Q: The target is a DUF4352 domain-containing protein from Micromonosporaceae, possibly a single domain of it: MRGGDFEFTVNSVKCGLSKVGDEFLNVRAQGSYCQIIVTAKNVTRSAHLFNAGSTLTAQDGAGREYSPDGRAGMYGNEDAQGFLDQINPGNSVRAKVHFDVPKGTKLKSITFDAGLFTLAEDAVVTL
The starting design is a 94-residue minibinder: SLKREVFEKRFRRMIASFAQNVINYLEDNKELIGDPDIDDIIDAHKEIKAGIENGEPAENLIEKGKEYDKKYPGYYFDKILEMVEILHEDLAAQ

In silico complex, binder last:
Amino acid sequence: MRGGDFEFTVNSVKCGLSKVGDEFLNVRAQGSYCQIIVTAKNVTRSAHLFNAGSTLTAQDGAGREYSPDGRAGMYGNEDAQGFLDQINPGNSVRAKVHFDVPKGTKLKSITFDAGLFTLAEDAVVTL
Amino acid sequence: SLKREVFEKRFRRMIASFAQNVINYLEDNKELIGDPDIDDIIDAHKEIKAGIENGEPAENLIEKGKEYDKKYPGYYFDKILEMVEILHEDLAAQ
């Protein structure tokens, strides 16, 4: 699914996580985490800086919208991959993105923001 | 404590890595970006990265980052700030 400079693939969705990270760097959800693994491919002819923390939003079946959890993104990605990463043309980056949602919440869709200064529409992926 | 020191050191290294990613992107693409202030913007990110690496208090880095974000909006100082704010809060919780 293309959103602006990137083509996105949702590789997996896993909800119900109470915490993320390792022994030294970990964080607990207020509710529970839904973890989305996404691949962003640069489909343009120049390098672009990708930030999963600001590109994705998630929607549940009750009309609620969630932004990525910054702590979980930092603690739950080894080397915080997908946060301010330069992606050269034709290359891809895989990122874990976390949404802190009320317990029992299931996500219905992910929106990939095409950016403020582009005429491209946002990409929506139904889960 | 050793656990607190390991936590802070790893977290600062992570944030410094993000700052370096921004620096590399701006340096590699400054001709395309075409901003006459680009060298000053890169230098500002280098200053923040050096402060992170040298153990500068998070409060000071936040103040610098807010000033640079106001002066150079859209150049990712706000994204680096978000991470430094997390470090500040989580060190206080230790």
Where do they meet?

A: The binder uses helix 1, helix 4 and a loop residue, Tyr76. They face target loops carrying Asp22, Phe24, Leu25, Ala80 and Phe83, a helical stretch with Arg71, Met74 and Tyr75, and strands bearing His48, Leu49 and Leu84 through Gln86. Every structure and binding outcome here comes from computation, not measurement.

Q: Each trial is compared with the baseline, the best design so far. What happens when binder Asn21, in helix 1, changes to Asp?

A: The variant is a poorer predicted binder. Asn21 hydrogen bonds to target Asp85 and the backbone of Leu84. With Asp, the binder cannot be placed reliably, so repulsion from Asp85 is only a plausible inference. Asn21 stays.

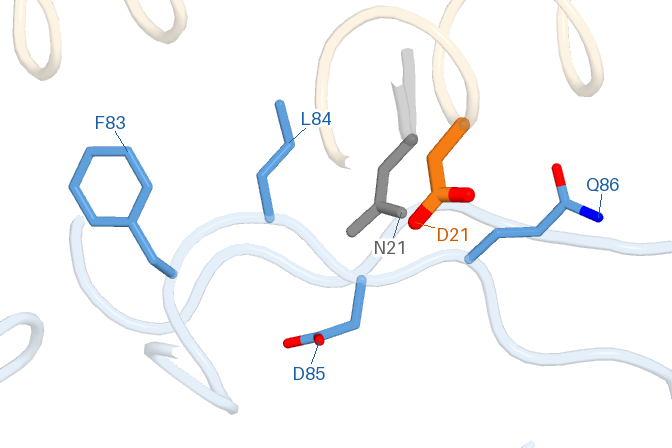
Asn21 to Asp near target Leu84 and Asp85, with the old side chain gray, the new one orange and target residues blue. Each close-up shows one of several predicted models, with close polar atoms joined by dashes; the discussion ignores those that don't recur across predictions.

Q: And Ile86 to Ala, in helix 4?

A: It comes out behind in the prediction. Ile86 rests against target Arg71, and alanine may be too short to do so, though the variant's binding position is too uncertain to tell.

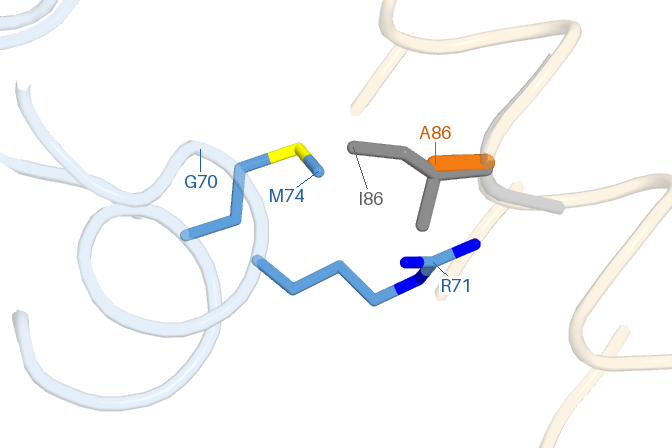
Ile86 to Ala beside target Gly70, Arg71 and Met74.

Q: What about Phe18 to Lys, in helix 1?

A: This is a far better predicted binder and becomes the baseline. Phe18 lies against target Ala80 and Phe83. Lysine keeps those contacts, reaches Leu84, hydrogen bonds to the backbone of Asp79, Ala80 and Phe83, and forms a salt bridge with Asp85. Binder Met14 also gains contact with Asp79. The backbone oxygens and nearby acid seem to suit a positively charged donor, which a phenyl ring cannot supply.

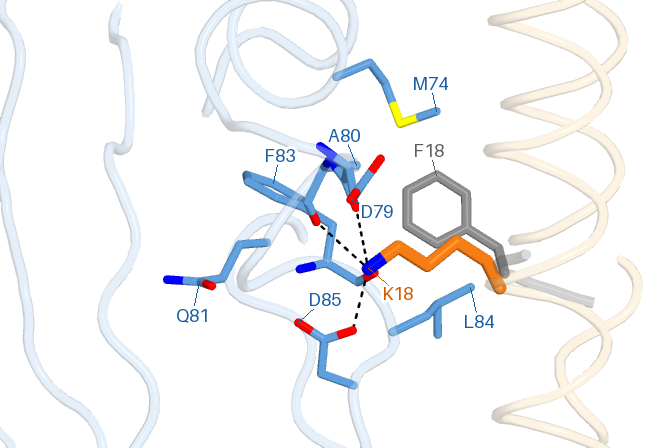
Phe18 to Lys among target Asp79, Ala80, Phe83 and Asp85.

Q: How do Val22 to Ala in helix 1 and Met83 to Ser in helix 4 fare together?

A: The pair is predicted to be deleterious and is dropped. Met83 packs against target Met74 and Leu84, whereas serine only grazes Met74. Val22 brushes target Leu49 and Leu84, and alanine just Leu49. Binder Asp28 also loses a hydrogen bond to target Gln86. Reduced hydrophobic packing is a likely cause, but neither change can be blamed alone.

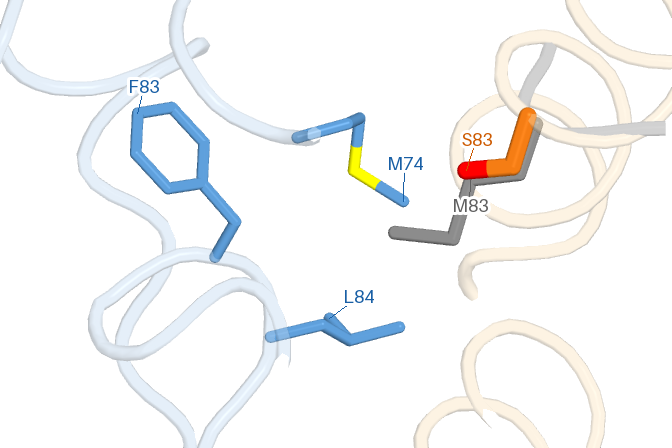
Met83 to Ser near target Met74, Phe83 and Leu84.

Q: What does Asn24 to Ser do in helix 1?

A: It is predicted to be neutral, so Asn24 remains. Either side chain merely skims target Gln86, which suggests there is little to gain or lose.

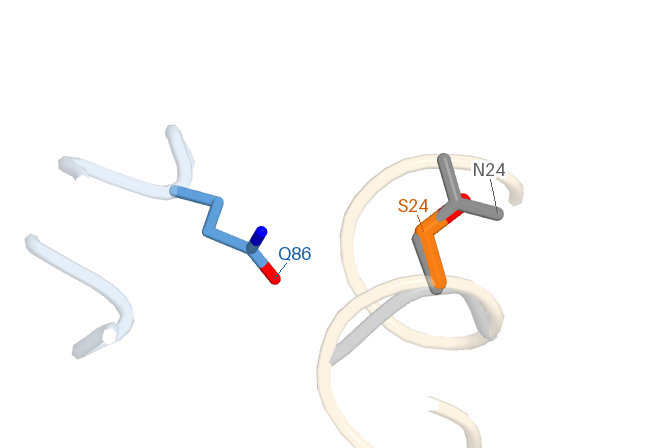
Asn24 to Ser beside target Gln86.

Q: And Lys18 to Arg?

A: It comes out level in the prediction, and Lys18 stays. Arginine keeps the salt bridge to target Asp85 and the backbone hydrogen bonds to Asp79 and Phe83, trading the one to Ala80 for a salt bridge with Asp79. Contacts elsewhere shift both ways. Either long, positive side chain appears to serve.

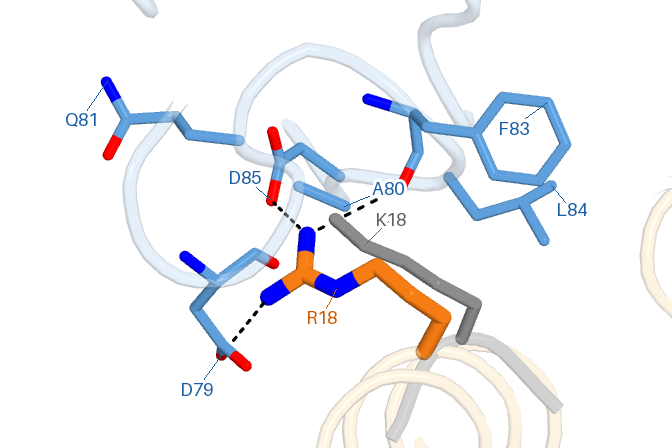
Lys18 to Arg among target Asp79, Ala80, Phe83 and Asp85.

Q: What about Met14 to Ile in helix 1 with Lys79 to Gln in helix 4?

A: The pair comes out ahead in the prediction, and both join the baseline. Gln79 keeps lysine's contact with target Leu84 and adds packing and a hydrogen bond to Asn51. Ile14 retains target Asp79 but gives up Met74 and Ala80, while binder Ile15 picks up Met74, among other shifts. The new amide pairing may help, but the two changes are not tested separately.

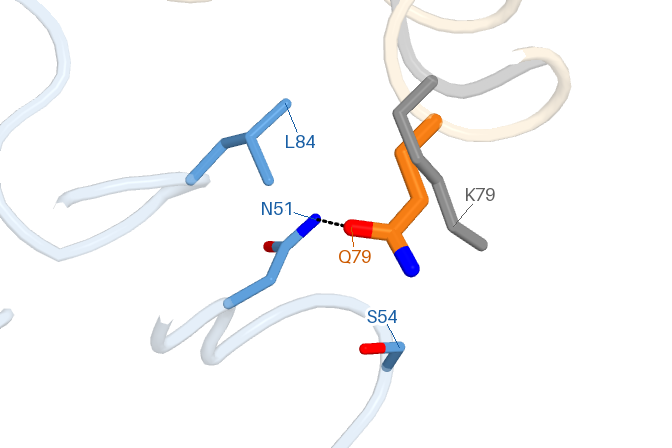
Lys79 to Gln near target Asn51, Ser54 and Leu84.

Q: What follows from Tyr76 to Gly, in the loop, with Gln79 to Asp?

A: The result is a poorer predicted binder, so neither is kept. Glycine loses tyrosine's contact with target Leu49, and Asp79 on the binder still meets target Leu84 but no longer Asn51. Helix 1 also rearranges its contacts with target Phe24 and Leu25. Either local loss could matter, as could a more flexible loop.

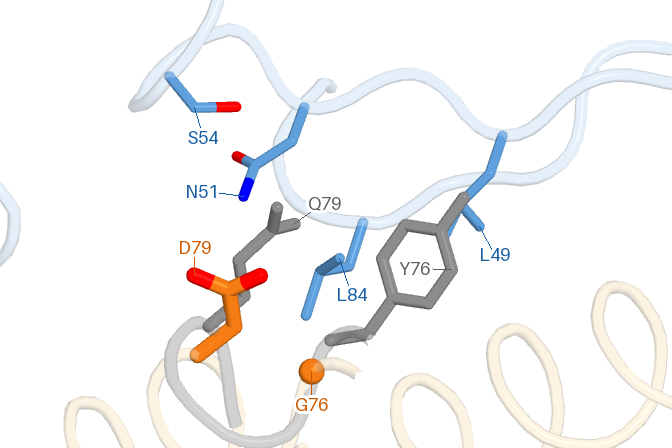
Tyr76 to Gly and Gln79 to Asp near target Leu49, Asn51 and Leu84.

Q: And Phe7 to Leu with Ile15 to Leu, both in helix 1?

A: Together they are predicted to be neutral, and the baseline holds. Leu7 keeps the contact with target Leu25 and adds Tyr75, while Leu15 loses isoleucine's contact with Met74. Binder Asp28 regains its hydrogen bond to target Gln86. The gains and the loss may offset each other.

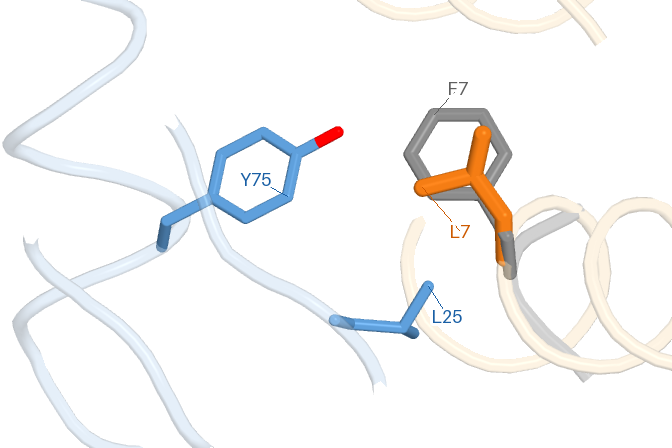
Phe7 to Leu beside target Leu25 and Tyr75.

Q: How does Lys18 to Tyr compare?

A: It comes out far behind in the prediction. Tyrosine still lies against target Ala80, Phe83 and Leu84, but the backbone hydrogen bonds and the Asp85 salt bridge disappear. Taken with phenylalanine and arginine, this suggests that packing alone serves this spot much less well than a positive group donating hydrogen bonds. Lys18 stays.

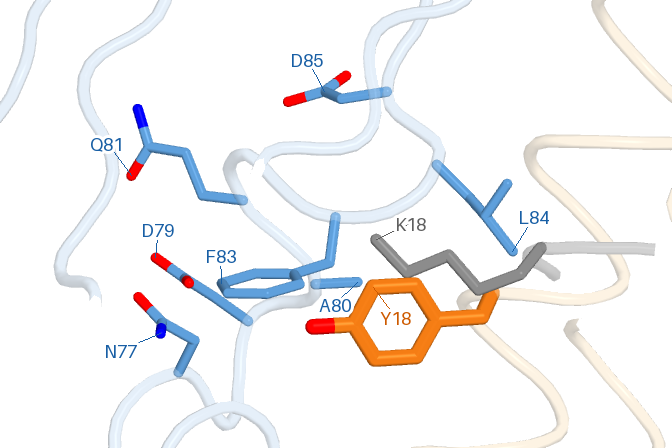
Lys18 to Tyr among target Ala80, Phe83, Leu84 and Asp85.

Q: What about Phe11 to Val, in helix 1?

A: The change is predicted to be beneficial and enters the baseline. Phe11 contacts target Met74 and Tyr75, whereas valine sits against Leu25. Binder Phe7 now reaches target Tyr75, though binder Lys3 and Ile15 lose Leu25 and Met74, respectively. A smaller side chain may let the helix settle more comfortably, but the contacts do not clearly explain the gain.

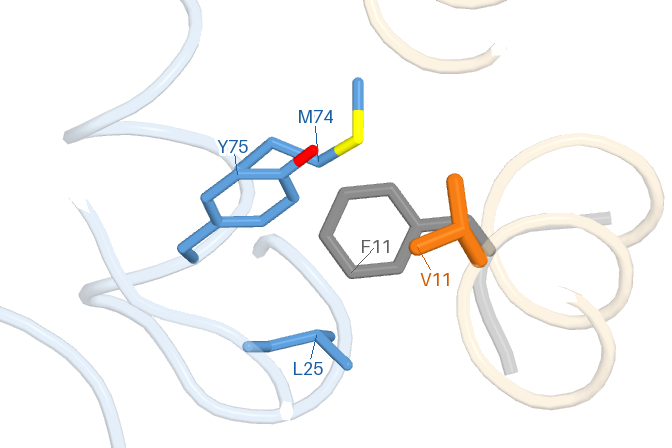
Phe11 to Val near target Leu25, Met74 and Tyr75.

Q: And Tyr76 to Ile with Ile80 to Leu, the latter in helix 4?

A: Predicted binding is about the same, so neither is carried forward. Tyr76 packs against target Leu49 and Ile80 against Leu84, while their replacements make only glancing contact. Binder Val22 loses Leu84 too. The contacts leave it unclear why the looser packing is tolerated.

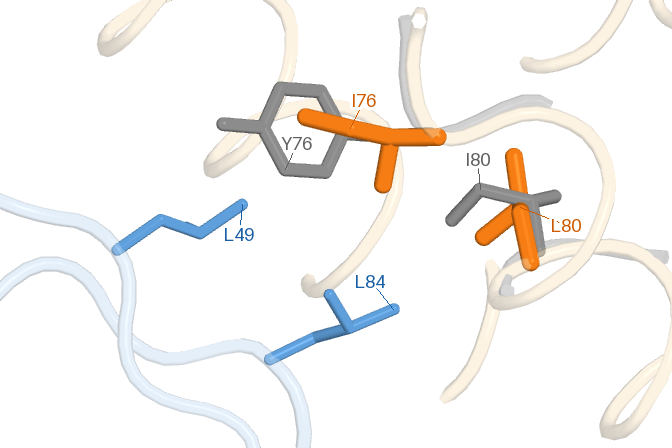
Tyr76 to Ile and Ile80 to Leu beside target Leu49 and Leu84.

Q: What does Tyr25 to Asn do in helix 1?

A: It roughly ties with the baseline in the prediction, and Tyr25 remains. The ring covers target Ala47, His48 and Leu49. Asparagine keeps Leu49 and a backbone hydrogen bond with Gln86, and adds hydrogen bonds to Gln86 and the Ala47 backbone, which binder Asn29 now also reaches. Polar contacts seem to make up for lost packing.

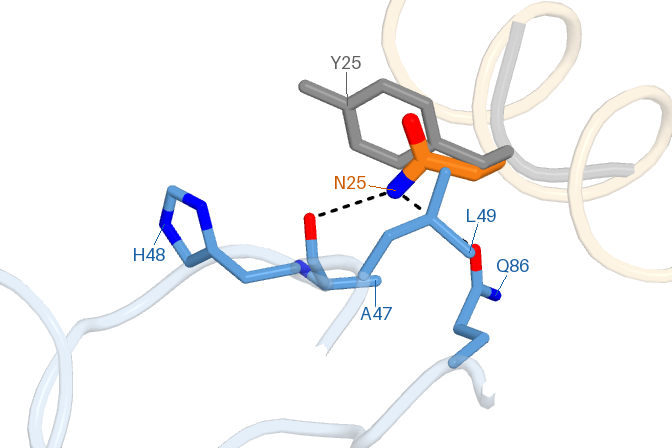
Tyr25 to Asn near target Ala47, His48, Leu49 and Gln86.

Q: How about Asn21 to Gln with Asn29 to Val, in the same helix?

A: The pair is neutral in the prediction and is not kept. Gln21 gives up asparagine's hydrogen bonds to target Leu84 and Asp85, instead resting on Asp85 and bonding to the Gln86 backbone. Binder Lys18 loses its bond to the target Phe83 backbone, and position 29 hardly meets the target either way. An uncharged amide at 21 may be what counts.

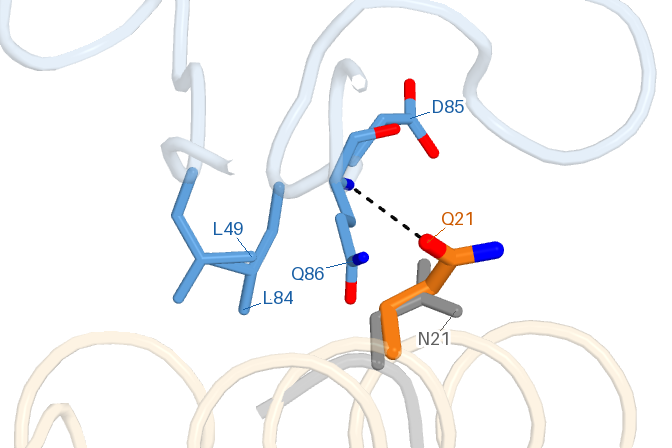
Asn21 to Gln beside target Leu84, Asp85 and Gln86.

Q: And Asn29 to Ile with Tyr76 to Met?

A: This is neither a better nor a poorer predicted binder, so the baseline stands. Ile29 loses only faint contacts with target Ser46 and Ala47. Methionine lies against target Leu49 as tyrosine does, suggesting that this contact needs no aromatic ring.

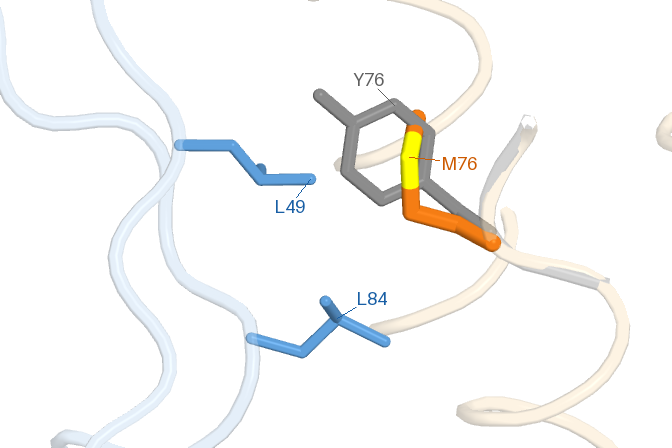
Tyr76 to Met near target Leu49 and Leu84.

Q: What about Tyr25 to Ile?

A: It is predicted to be neutral, leaving Tyr25 in place. Isoleucine also covers target Ala47, His48 and Leu49, and packs against Gln86 without the backbone hydrogen bond. Binder Val22 loses contact with target Leu84. Position 25 appears to accept quite different chemistries.

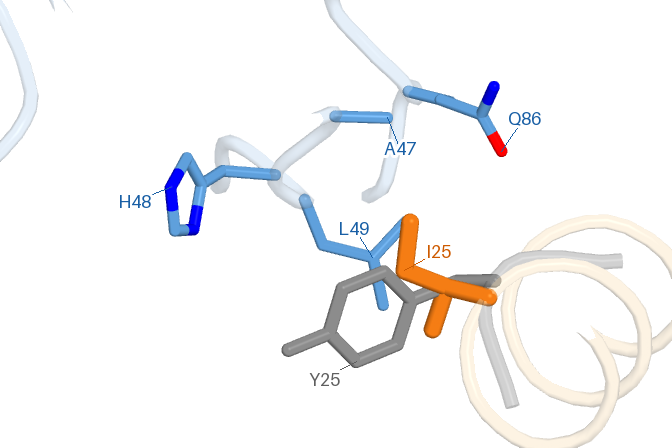
Tyr25 to Ile near target Ala47, His48, Leu49 and Gln86.

Q: And Glu82 to Asp, in helix 4?

A: The two come out even in the prediction, and Glu82 stays. Glutamate only just reaches target Gly70, and the shorter aspartate makes no lasting contact. The charge is preserved, and so marginal a contact probably contributes little.

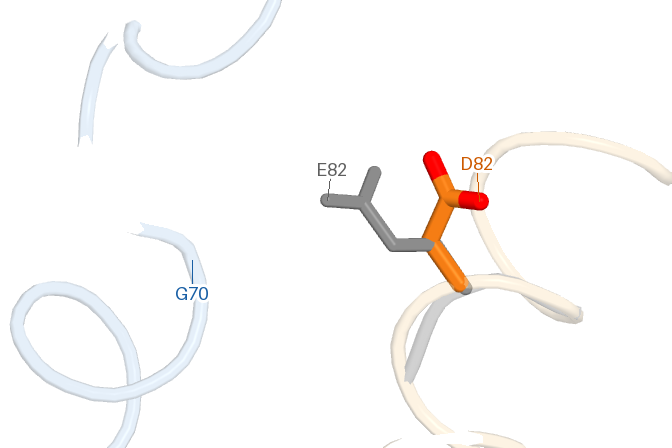
Glu82 to Asp beside target Gly70.

Q: Which design is best overall?

A: The one carrying Phe11 to Val, Met14 to Ile, Phe18 to Lys and Lys79 to Gln. It is a far better predicted binder than the start, with a confidently modelled interface: SLKREVFEKRVRRIIASKAQNVINYLEDNKELIGDPDIDDIIDAHKEIKAGIENGEPAENLIEKGKEYDKKYPGYYFDQILEMVEILHEDLAAQ

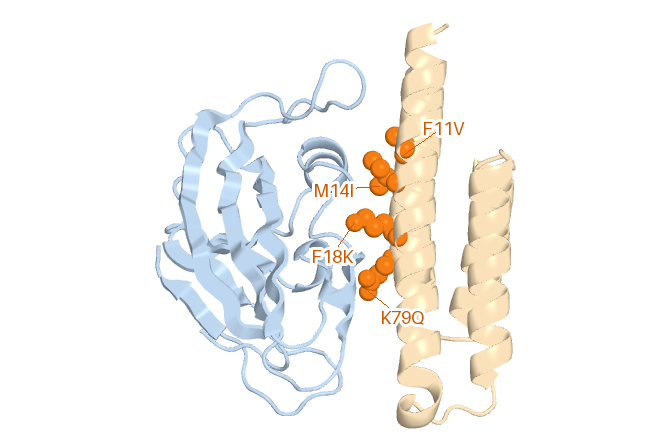
The whole final complex, with the target pale blue, the binder pale orange and side chains that differ from the start as orange spheres.

Q: So what does this target want from a binder?

A: Above all, the predictions favor Lys or Arg at binder position 18, bonding to the backbone of the target loop from Asp79 to Phe83 and pairing with Asp85. They also favor an uncharged amide at 21 near target Asp85, and Ile over Ala at 86 against Arg71. Val is preferred to Phe at 11, and Gln79, reaching target Asn51, is favored in combination with Ile14.

In the final model, binder Phe7 packs against target Leu25 and Tyr75, Met83 against Met74 and Phe83, and Tyr76 against Leu49. Salt bridges link binder Arg10 to target Asp22, and binder Glu89 and Asp90 to target Arg71, though no trial tests them. Binder positions 24, 25, 29 and 82 tolerate the changes tried.

The predictions argue against Phe or Tyr at 18, Asp at 21 and Ala at 86. They also disfavor Ala22 with Ser83 and Gly76 with Asp79, binder combinations that give up contacts with the target.